The target is a Cro/CI family transcriptional regulator from Enterobacterales. The site is a largely helical surface that mixes hydrophobic and charged side chains, and the binder is an antibody Fv.

Target sequence: MRKTTVIKHFRGTVATATALNVSKSTVSLWGDVIPWKYALLIAAATAGSVPFNWKDYPELTPVFKPQQRTSKRG

Starting design: VH: EVQLVQSGAEVKKPGASVKVSCKASGYNFKLQFFHWVRQAPGQGLEWIGYIVPLGSYKTYRRKFQGRVTMTADTSTSTVYMELSSLRSEDTAVYYCARDDMNPPVDERREYWGQGTLVTVSS VL: DVQVTQSPSSLSASVGDRVTITCRSSQSLLYSDDNYGLSWYLHKPGKAPQLLIYEASKRASGVPDRFSGSGSGTDFTLTISSLQPEDFATYYCQQDYGALPTFGQGTKVEIK

Predicted starting complex, target first:
Amino acid sequence: MRKTTVIKHFRGTVATATALNVSKSTVSLWGDVIPWKYALLIAAATAGSVPFNWKDYPELTPVFKPQQRTSKRG
Amino acid sequence: EVQLVQSGAEVKKPGASVKVSCKASGYNFKLQFFHWVRQAPGQGLEWIGYIVPLGSYKTYRRKFQGRVTMTADTSTSTVYMELSSLRSEDTAVYYCARDDMNPPVDERREYWGQGTLVTVSS
Amino acid sequence: DVQVTQSPSSLSASVGDRVTITCRSSQSLLYSDDNYGLSWYLHKPGKAPQLLIYEASKRASGVPDRFSGSGSGTDFTLTISSLQPEDFATYYCQQDYGALPTFGQGTKVEIK
Repeated sequence: MRKTTVIKHFRGTVATATALNVSKSTVSLWGDVIPWKYALLIAAATAGSVPFNWKDYPELTPVFKPQQRTSKRG
Repeated sequence: EVQLVQSGAEVKKPGASVKVSCKASGYNFKLQFFHWVRQAPGQGLEWIGYIVPLGSYKTYRRKFQGRVTMTADTSTSTVYMELSSLRSEDTAVYYCARDDMNPPVDERREYWGQGTLVTVSS
Repeated sequence: DVQVTQSPSSLSASVGDRVTITCRSSQSLLYSDDNYGLSWYLHKPGKAPQLLIYEASKRASGVPDRFSGSGSGTDFTLTISSLQPEDFATYYCQQDYGALPTFGQGTKVEIK
């Protein structure tokens, strides 16, 4: 999940921090690819409107399967 | 304040199932990672799996796949771990833990339940 | 699964000593966002585990600054700069690279 995608969805760094109930500095310190745990929480919180993209997290690919439930994954 | 209170100790026979509960107080129950970890006597810590109550996202360690089921009840703010086909080596203290990624002042907090002893004996 | 191995398995030290525990991973724990999937825990009998260090070097909330983590790639170190009576416990490293965390075998720190 790209930081730019998340910031665009919530319309700014401060708005993103507020929506996730985290500090502005937490969001500001994210790299281009945000930590996978935050990405999963964002996908859950947005009901998949900001989808979890497996290609961003090659470290997770051996563990995660294609989702058999369609409701929380985009 | 976040607090995790687990169900009491259980004694089971081989082949039975056990369901351990972990009641969370505080805020934001749905959008959190809840982990289950166990420690058998004389052994180290062993991670079992996690659940995110919102969206029912789950991952289990392969060793437990097919024997463990994690669920959440948002109306009671409780997560559950059920382990089936119990063996003597499943005797352990089972902990739930919540990874709180939220506080702007503190970088990271983890909250742990008090542990639940499950004894499997024939 | 990614495996982590701790060294030593146990050690004895006196109050005030500097204690160093190492953790070696079977593969790099570097995430694509330049963070490491490596944590350190303290565990005492009859108590729940306590997170000390996350992302290799960051102290968790409320952890005294005598605890520090370092390392990169596959080799990581927990340092206790001045051992206190309350620090005798078993210490675990944990990798959480990917979705399948594993704990090391533990290092028991005994006070002489």

All structures here, and every gain, loss or unchanged result, are computed estimates rather than measurements. Numbering runs sequentially along each chain. Binder residues are marked VH or VL, and unmarked residues belong to the target.

At the start, VH F33 rests against W36, K37, L40 and L41, while VH D99 and VL D96 form salt bridges with K37. Each candidate is made from and compared with the reference, the best design so far.

## Candidate 1

Problem: VH M101 lies against Y38 and L41, and its backbone hydrogen-bonds to Y38. What does VH M101E do?

Solution: Predicted affinity decreases, so the starting design remains the reference. The model finds no reliable pose. A likely cause is the cost of placing a charge against hydrophobic side chains.

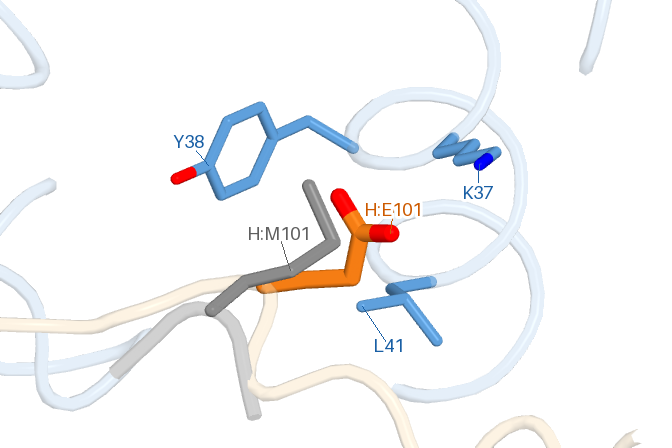
VH M101E is overlaid on the earlier pose beside K37, Y38 and L41, with the old side chain gray, the new one orange and target residues blue. Only one of the repeated predictions is pictured each time, with dashes for its possible hydrogen bonds; the description keeps to bonds found in a majority of the models.

## Candidate 2

Problem: Neither VH D106 nor VL S32 keeps steady contact with the target. What follows from VH D106G/VL S32Y?

Solution: This candidate is a far better predicted binder and becomes the reference. Neither new residue makes steady contact, but the pose shifts: VH L31 reaches L20, and VH N102 hydrogen-bonds to S23. The benefit seems indirect, perhaps through loop shape, and cannot be assigned to either substitution.

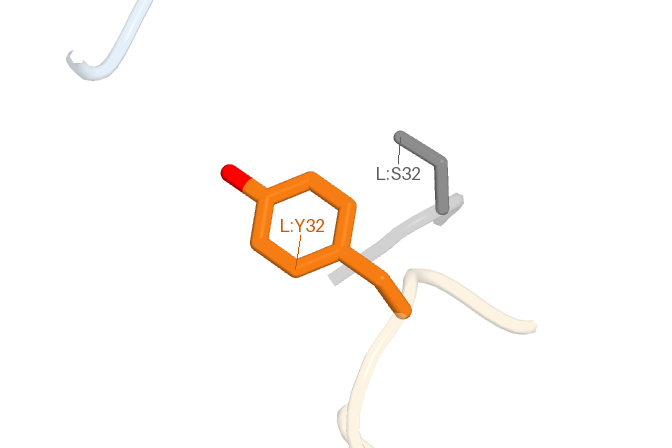
VL S32Y is shown with the old binder overlaid on the new pose and no target residue near enough to draw.

## Candidate 3

Problem: VL G98 grazes W36, E59 and L60, and VL L100 rests on V63. How does VL G98A/L100F fare?

Solution: It underperforms in silico and is dropped. The phenylalanine touches both V63 and F64, while the alanine brushes W36 and L60. The pose moves, separating VH N102 from S23 and VL Y31 from E59. The added bulk may cost more elsewhere than it gains locally.

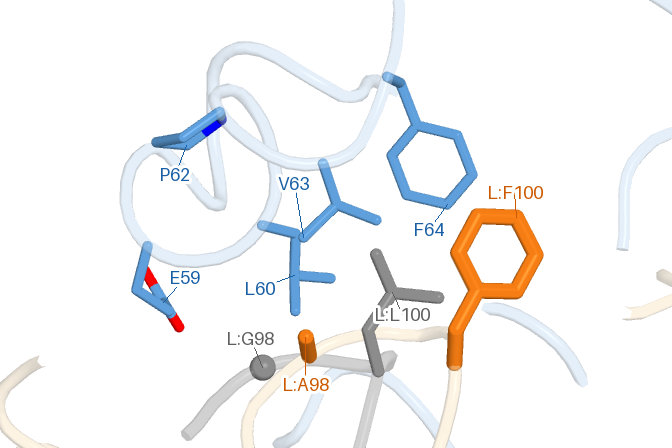
VL G98A/L100F appears with E59, L60, P62, V63 and F64.

## Candidate 4

Problem: VH N28 sits against N21, and VL Y97 against E59. What is the effect of VH N28R/VL Y97S?

Solution: The pair is predicted to weaken binding and is not kept. The arginine only skims N21, and the serine has no lasting contact. In a shifted pose, VH N102 loses its bond to S23, VL Y31 leaves E59, and VL A99 leaves W36. Either substitution could be responsible.

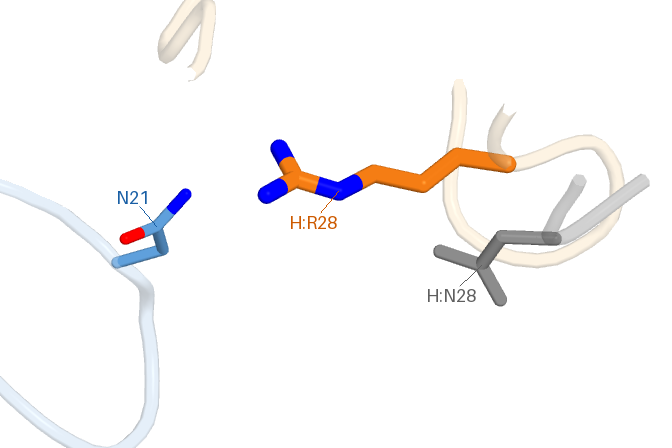
VH N28R is shown near N21, with the old binder overlaid on the new pose.

## Candidate 5

Problem: VH N102 touches V22 and hydrogen-bonds to T26 and to both the backbone and side chain of S23. What happens with VH N102D?

Solution: Predicted affinity increases, making this the reference. Aspartate keeps those interactions and also fits against S23. A carboxylate probably accepts hydrogen bonds from these hydroxyls and the backbone more strongly than a neutral amide does.

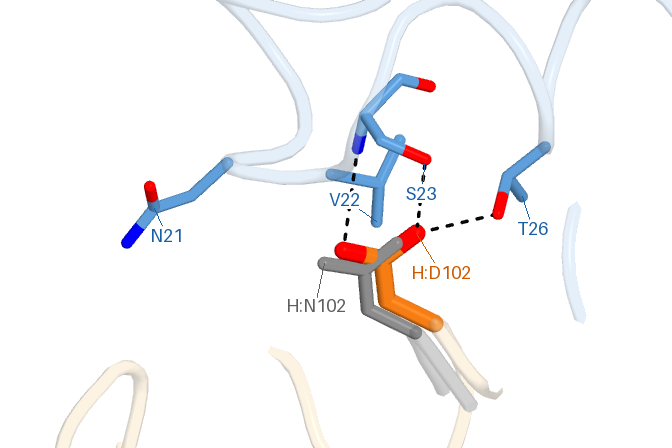
VH N102D is drawn with N21, V22, S23 and T26.

## Candidate 6

Problem: VH M101 contacts K37, Y38 and L41, while VL A99 touches W36. How does VH M101E/VL A99L compare?

Solution: By the model, it is far less likely to bind, and the reference stands. No dependable pose emerges. Burying a charge and crowding W36 are both plausible causes, which this candidate cannot separate.

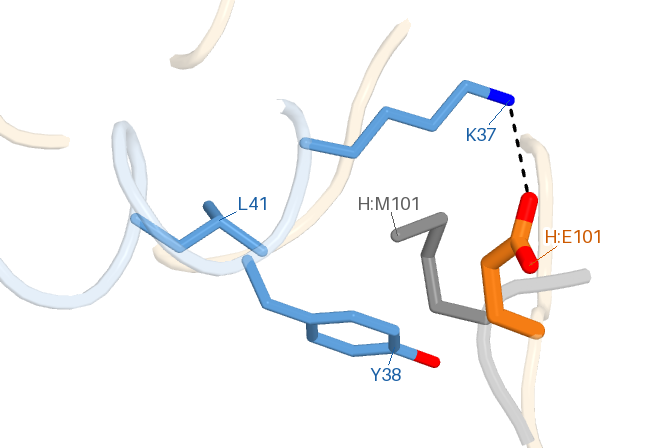
VH M101E appears beside K37, Y38 and L41.

## Candidate 7

Problem: VH Y50 leans on W36. What comes of VH Y50V?

Solution: The result is a far poorer predicted binder and is discarded. The model cannot place it with confidence. Valine is probably too short to replace an aromatic ring against the target's tryptophan, though the tyrosine may also support neighboring binder loops.

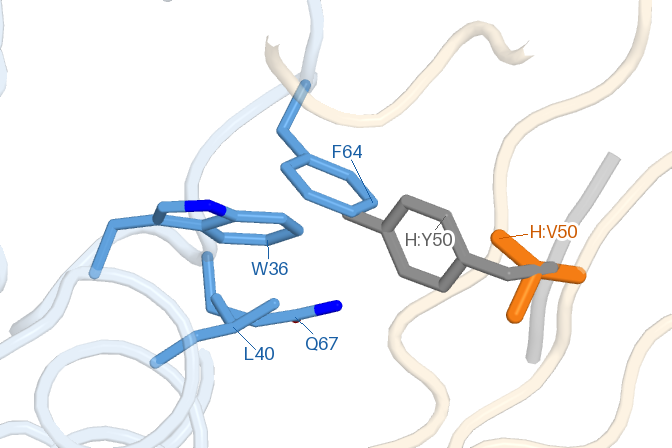
VH Y50V is shown with W36, L40, F64 and Q67.

## Candidate 8

Problem: VH Q32 makes only glancing contact with L41, as VH P103 does with T26. What does VH Q32R/P103S do?

Solution: It outperforms the reference in silico and replaces it. The arginine hydrogen-bonds to the backbone of L20 and N21, and the serine's backbone bonds to Y38. As the pose shifts, the VH G106 backbone bonds to K37 and VL Y31 bonds to W36, although VH L31 leaves L20 and VH R109 brings a like charge near K37.

Arginine suits exposed carbonyls, and removing proline frees a backbone NH, so either substitution or both may help.

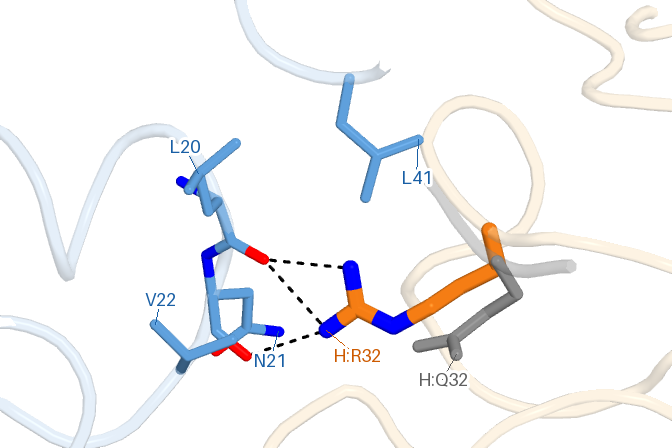
VH Q32R is drawn with L20, N21, V22 and L41.

## Candidate 9

Problem: VH Y57 covers L40 and A44. How does VH Y57L fare?

Solution: Predicted affinity is about the same, and the tyrosine stays. Leucine retains L40 but not A44, suggesting that a smaller hydrophobic contact is enough here.

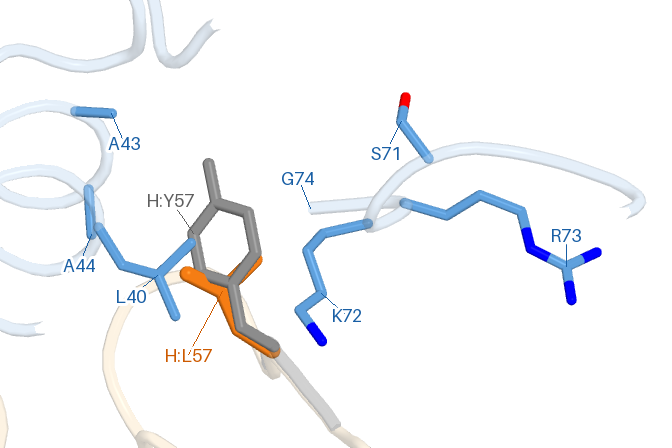
VH Y57L appears with L40, A43, A44 and S71 through G74.

## Candidate 10

Problem: In the current reference, VH M101 still lies against K37, Y38 and L41, with a backbone bond to Y38. What does VH M101E do in this setting?

Solution: Predicted affinity decreases sharply, so methionine is retained. Glutamate preserves the backbone bond but loses the side-chain packing, while VH L31 regains L20. The position appears to need a nonpolar side chain, even with the positive K37 nearby.

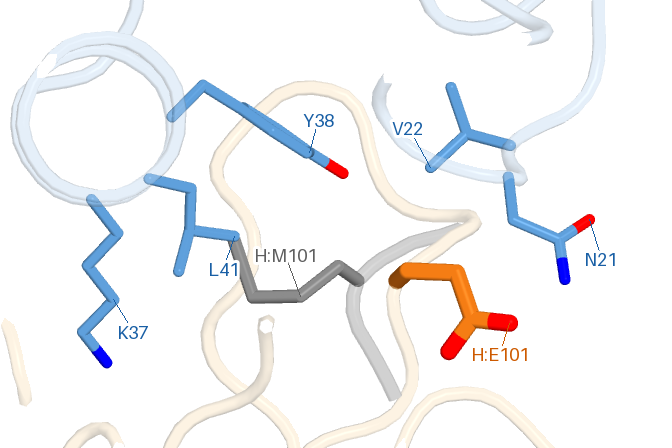
VH M101E is shown among N21, V22, K37, Y38 and L41.

## Candidate 11

Problem: VH L31 contacts L41, A44 and A45, and VH K58 brushes S71 and G74. What follows from VH L31F/K58Y?

Solution: This is a poorer predicted binder and is set aside. The tyrosine lies along Q67, Q68 and R69 with a backbone bond to Q67. VH G55 and VH S56 add bonds to that stretch, and VH L54 reaches A45. However, the phenylalanine keeps only A45, VL Y31 loses E59, and VL L100 loses V63. The gains near the target's tail apparently fail to offset disturbance of the helical site.

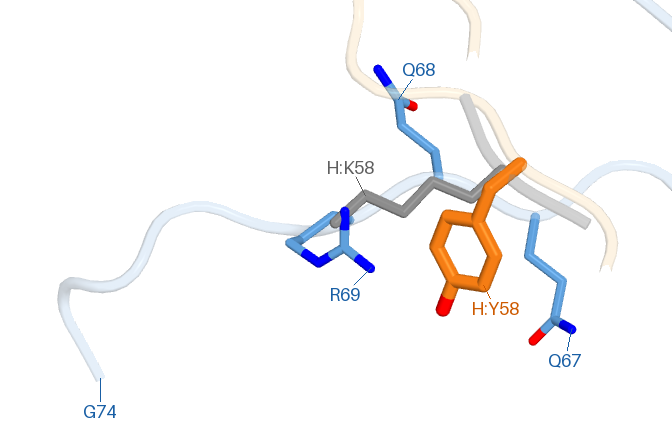
VH K58Y is drawn with Q67, Q68, R69 and G74.

## Candidate 12

Problem: VL Y31 hydrogen-bonds to W36 and rests against W36 and E59. What is the effect of VL Y31I?

Solution: The candidate is about as likely to bind, by the model, and the reference is unchanged. Isoleucine makes no steady contact, so the tyrosine's interactions seem to contribute little on balance.

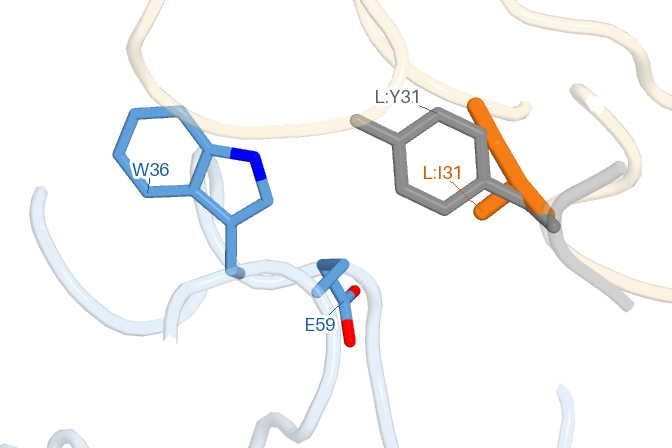
VL Y31I appears beside W36 and E59.

## Candidate 13

Problem: VH L31 sits against L41, A44 and A45. What happens with VH L31A?

Solution: It performs much like the reference in silico and is not adopted. Alanine only grazes L41, but VH L54 picks up A45, which may make up for the lost packing.

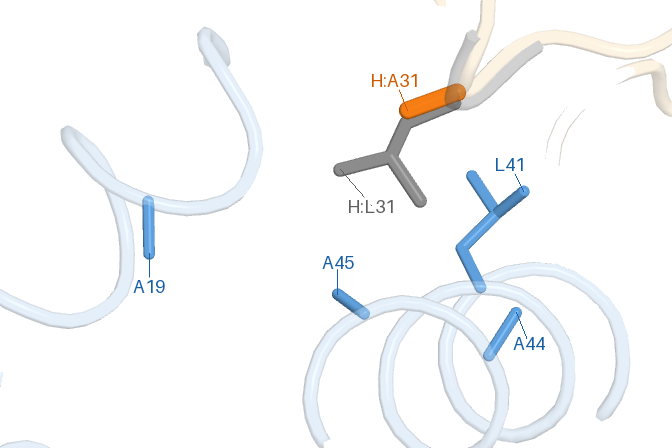
VH L31A is shown with A19, L41, A44 and A45.

## Candidate 14

Problem: VH N28 lies against N21 and hydrogen-bonds to it. How does VH N28S compare?

Solution: Binding is predicted to change little, and asparagine stays. Serine gives up the packing but keeps a hydrogen bond to N21, so a small polar group appears sufficient.

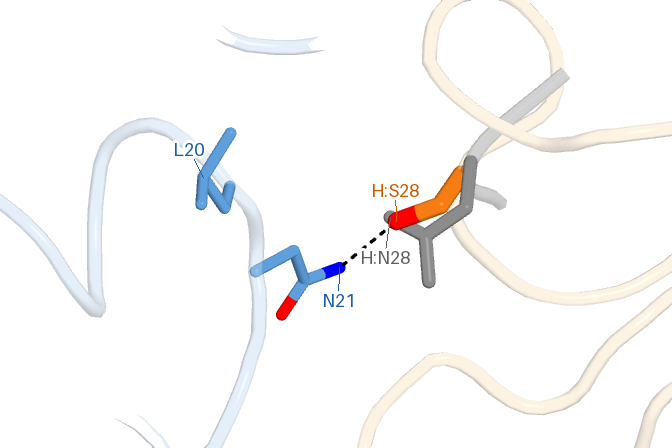
VH N28S is drawn near L20 and N21.

## Candidate 15

Problem: VH D102 hydrogen-bonds to S23 and T26, while VL G98 skims W36, E59 and L60. What comes of VH D102G/VL G98T?

Solution: The model makes this candidate less likely to bind, and it is dropped. Glycine merely brushes N21 and V22, and threonine brushes W36, L60 and V63. The loop's contacts rearrange: VH S103 trades its bond to Y38 for one to S23, VH P104 meets N21, VH G106 loses its bond to K37, and VH R109 moves away from that lysine. Losing the aspartate's bonds is a plausible cause, but it is not tested alone.

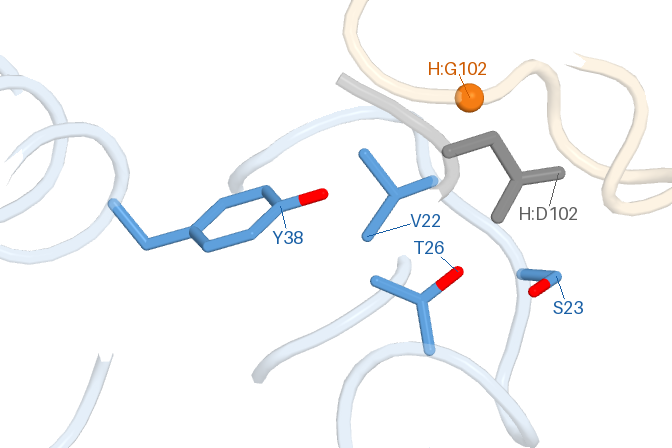
VH D102G appears with V22, S23, T26 and Y38.

## Candidate 16

Problem: VH M101 nestles against K37, Y38 and L41, and VL G98 lightly touches W36, E59 and L60. What does VH M101E/VL G98T do?

Solution: It is predicted to weaken binding, so neither substitution is kept. Glutamate holds only the backbone bond to Y38, and threonine makes the same faint contacts as glycine. VL Y32 reaches the target's G31 and the VL Y97 backbone bonds to W36, while VL Y31 leaves E59. Lost methionine packing is again the likely cost, perhaps softened by the new VL contacts.

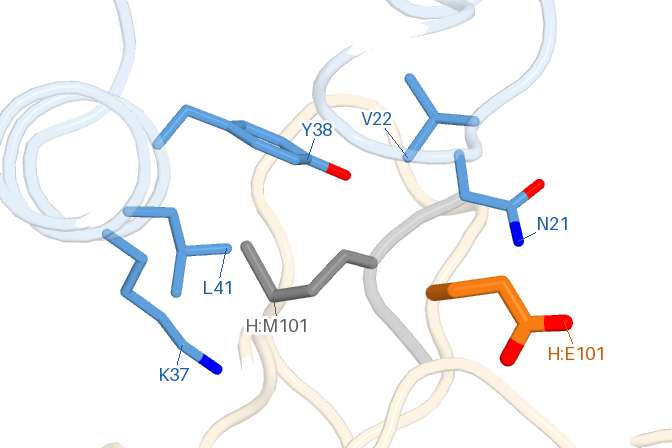
VH M101E is drawn with N21, V22, K37, Y38 and L41.

## Candidate 17

Problem: VH L54 rests on A44. How does VH L54V fare?

Solution: Predicted affinity holds roughly level, and leucine remains. Valine still touches A44, while VH E107 gains contact with K37 and VH L31 loses L41. Either hydrophobic side chain seems adequate against the small alanine.

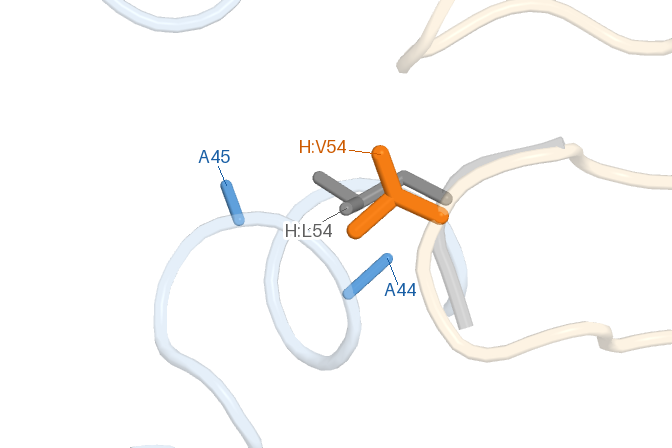
VH L54V is shown beside A44 and A45.

## The resulting design

The best design is candidate 8, a far better predicted binder than the start, with a confidently modelled interface. It carries VH Q32R/N102D/P103S/D106G and VL S32Y.

Final sequence: VH: EVQLVQSGAEVKKPGASVKVSCKASGYNFKLRFFHWVRQAPGQGLEWIGYIVPLGSYKTYRRKFQGRVTMTADTSTSTVYMELSSLRSEDTAVYYCARDDMDSPVGERREYWGQGTLVTVSS VL: DVQVTQSPSSLSASVGDRVTITCRSSQSLLYYDDNYGLSWYLHKPGKAPQLLIYEASKRASGVPDRFSGSGSGTDFTLTISSLQPEDFATYYCQQDYGALPTFGQGTKVEIK

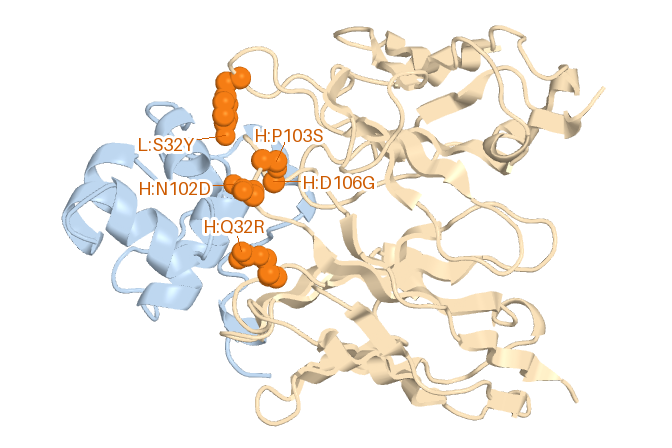
The whole final complex shows the target in pale blue and the binder in pale orange, with side chains that differ from the start as orange spheres.

## What the target wants

The predictions favor a hydrophobic center, with methionine at VH 101 against K37, Y38 and L41, and an aromatic ring at VH 50 against W36. VH F33 and the salt bridge from VH D99 to K37 persist there, though neither is varied.

Beside this center, they favor polar partners for the stretch from L20 to T26. The clearest is aspartate at VH 102, bonding to S23 and T26. Arginine at VH 32 with serine at VH 103 is supported only as a pair, as is glycine at VH 106 with tyrosine at VL 32. Smaller side chains are tolerated individually at VH 28, 31, 54 and 57 and at VL 31.

The predictions argue against glutamate at VH 101 and valine at VH 50. Every candidate that enlarges VL 98, 99 or 100 also underperforms in silico, though each carries two substitutions. Extra contacts at the edge of the site are not favored when they come at the expense of the existing fit.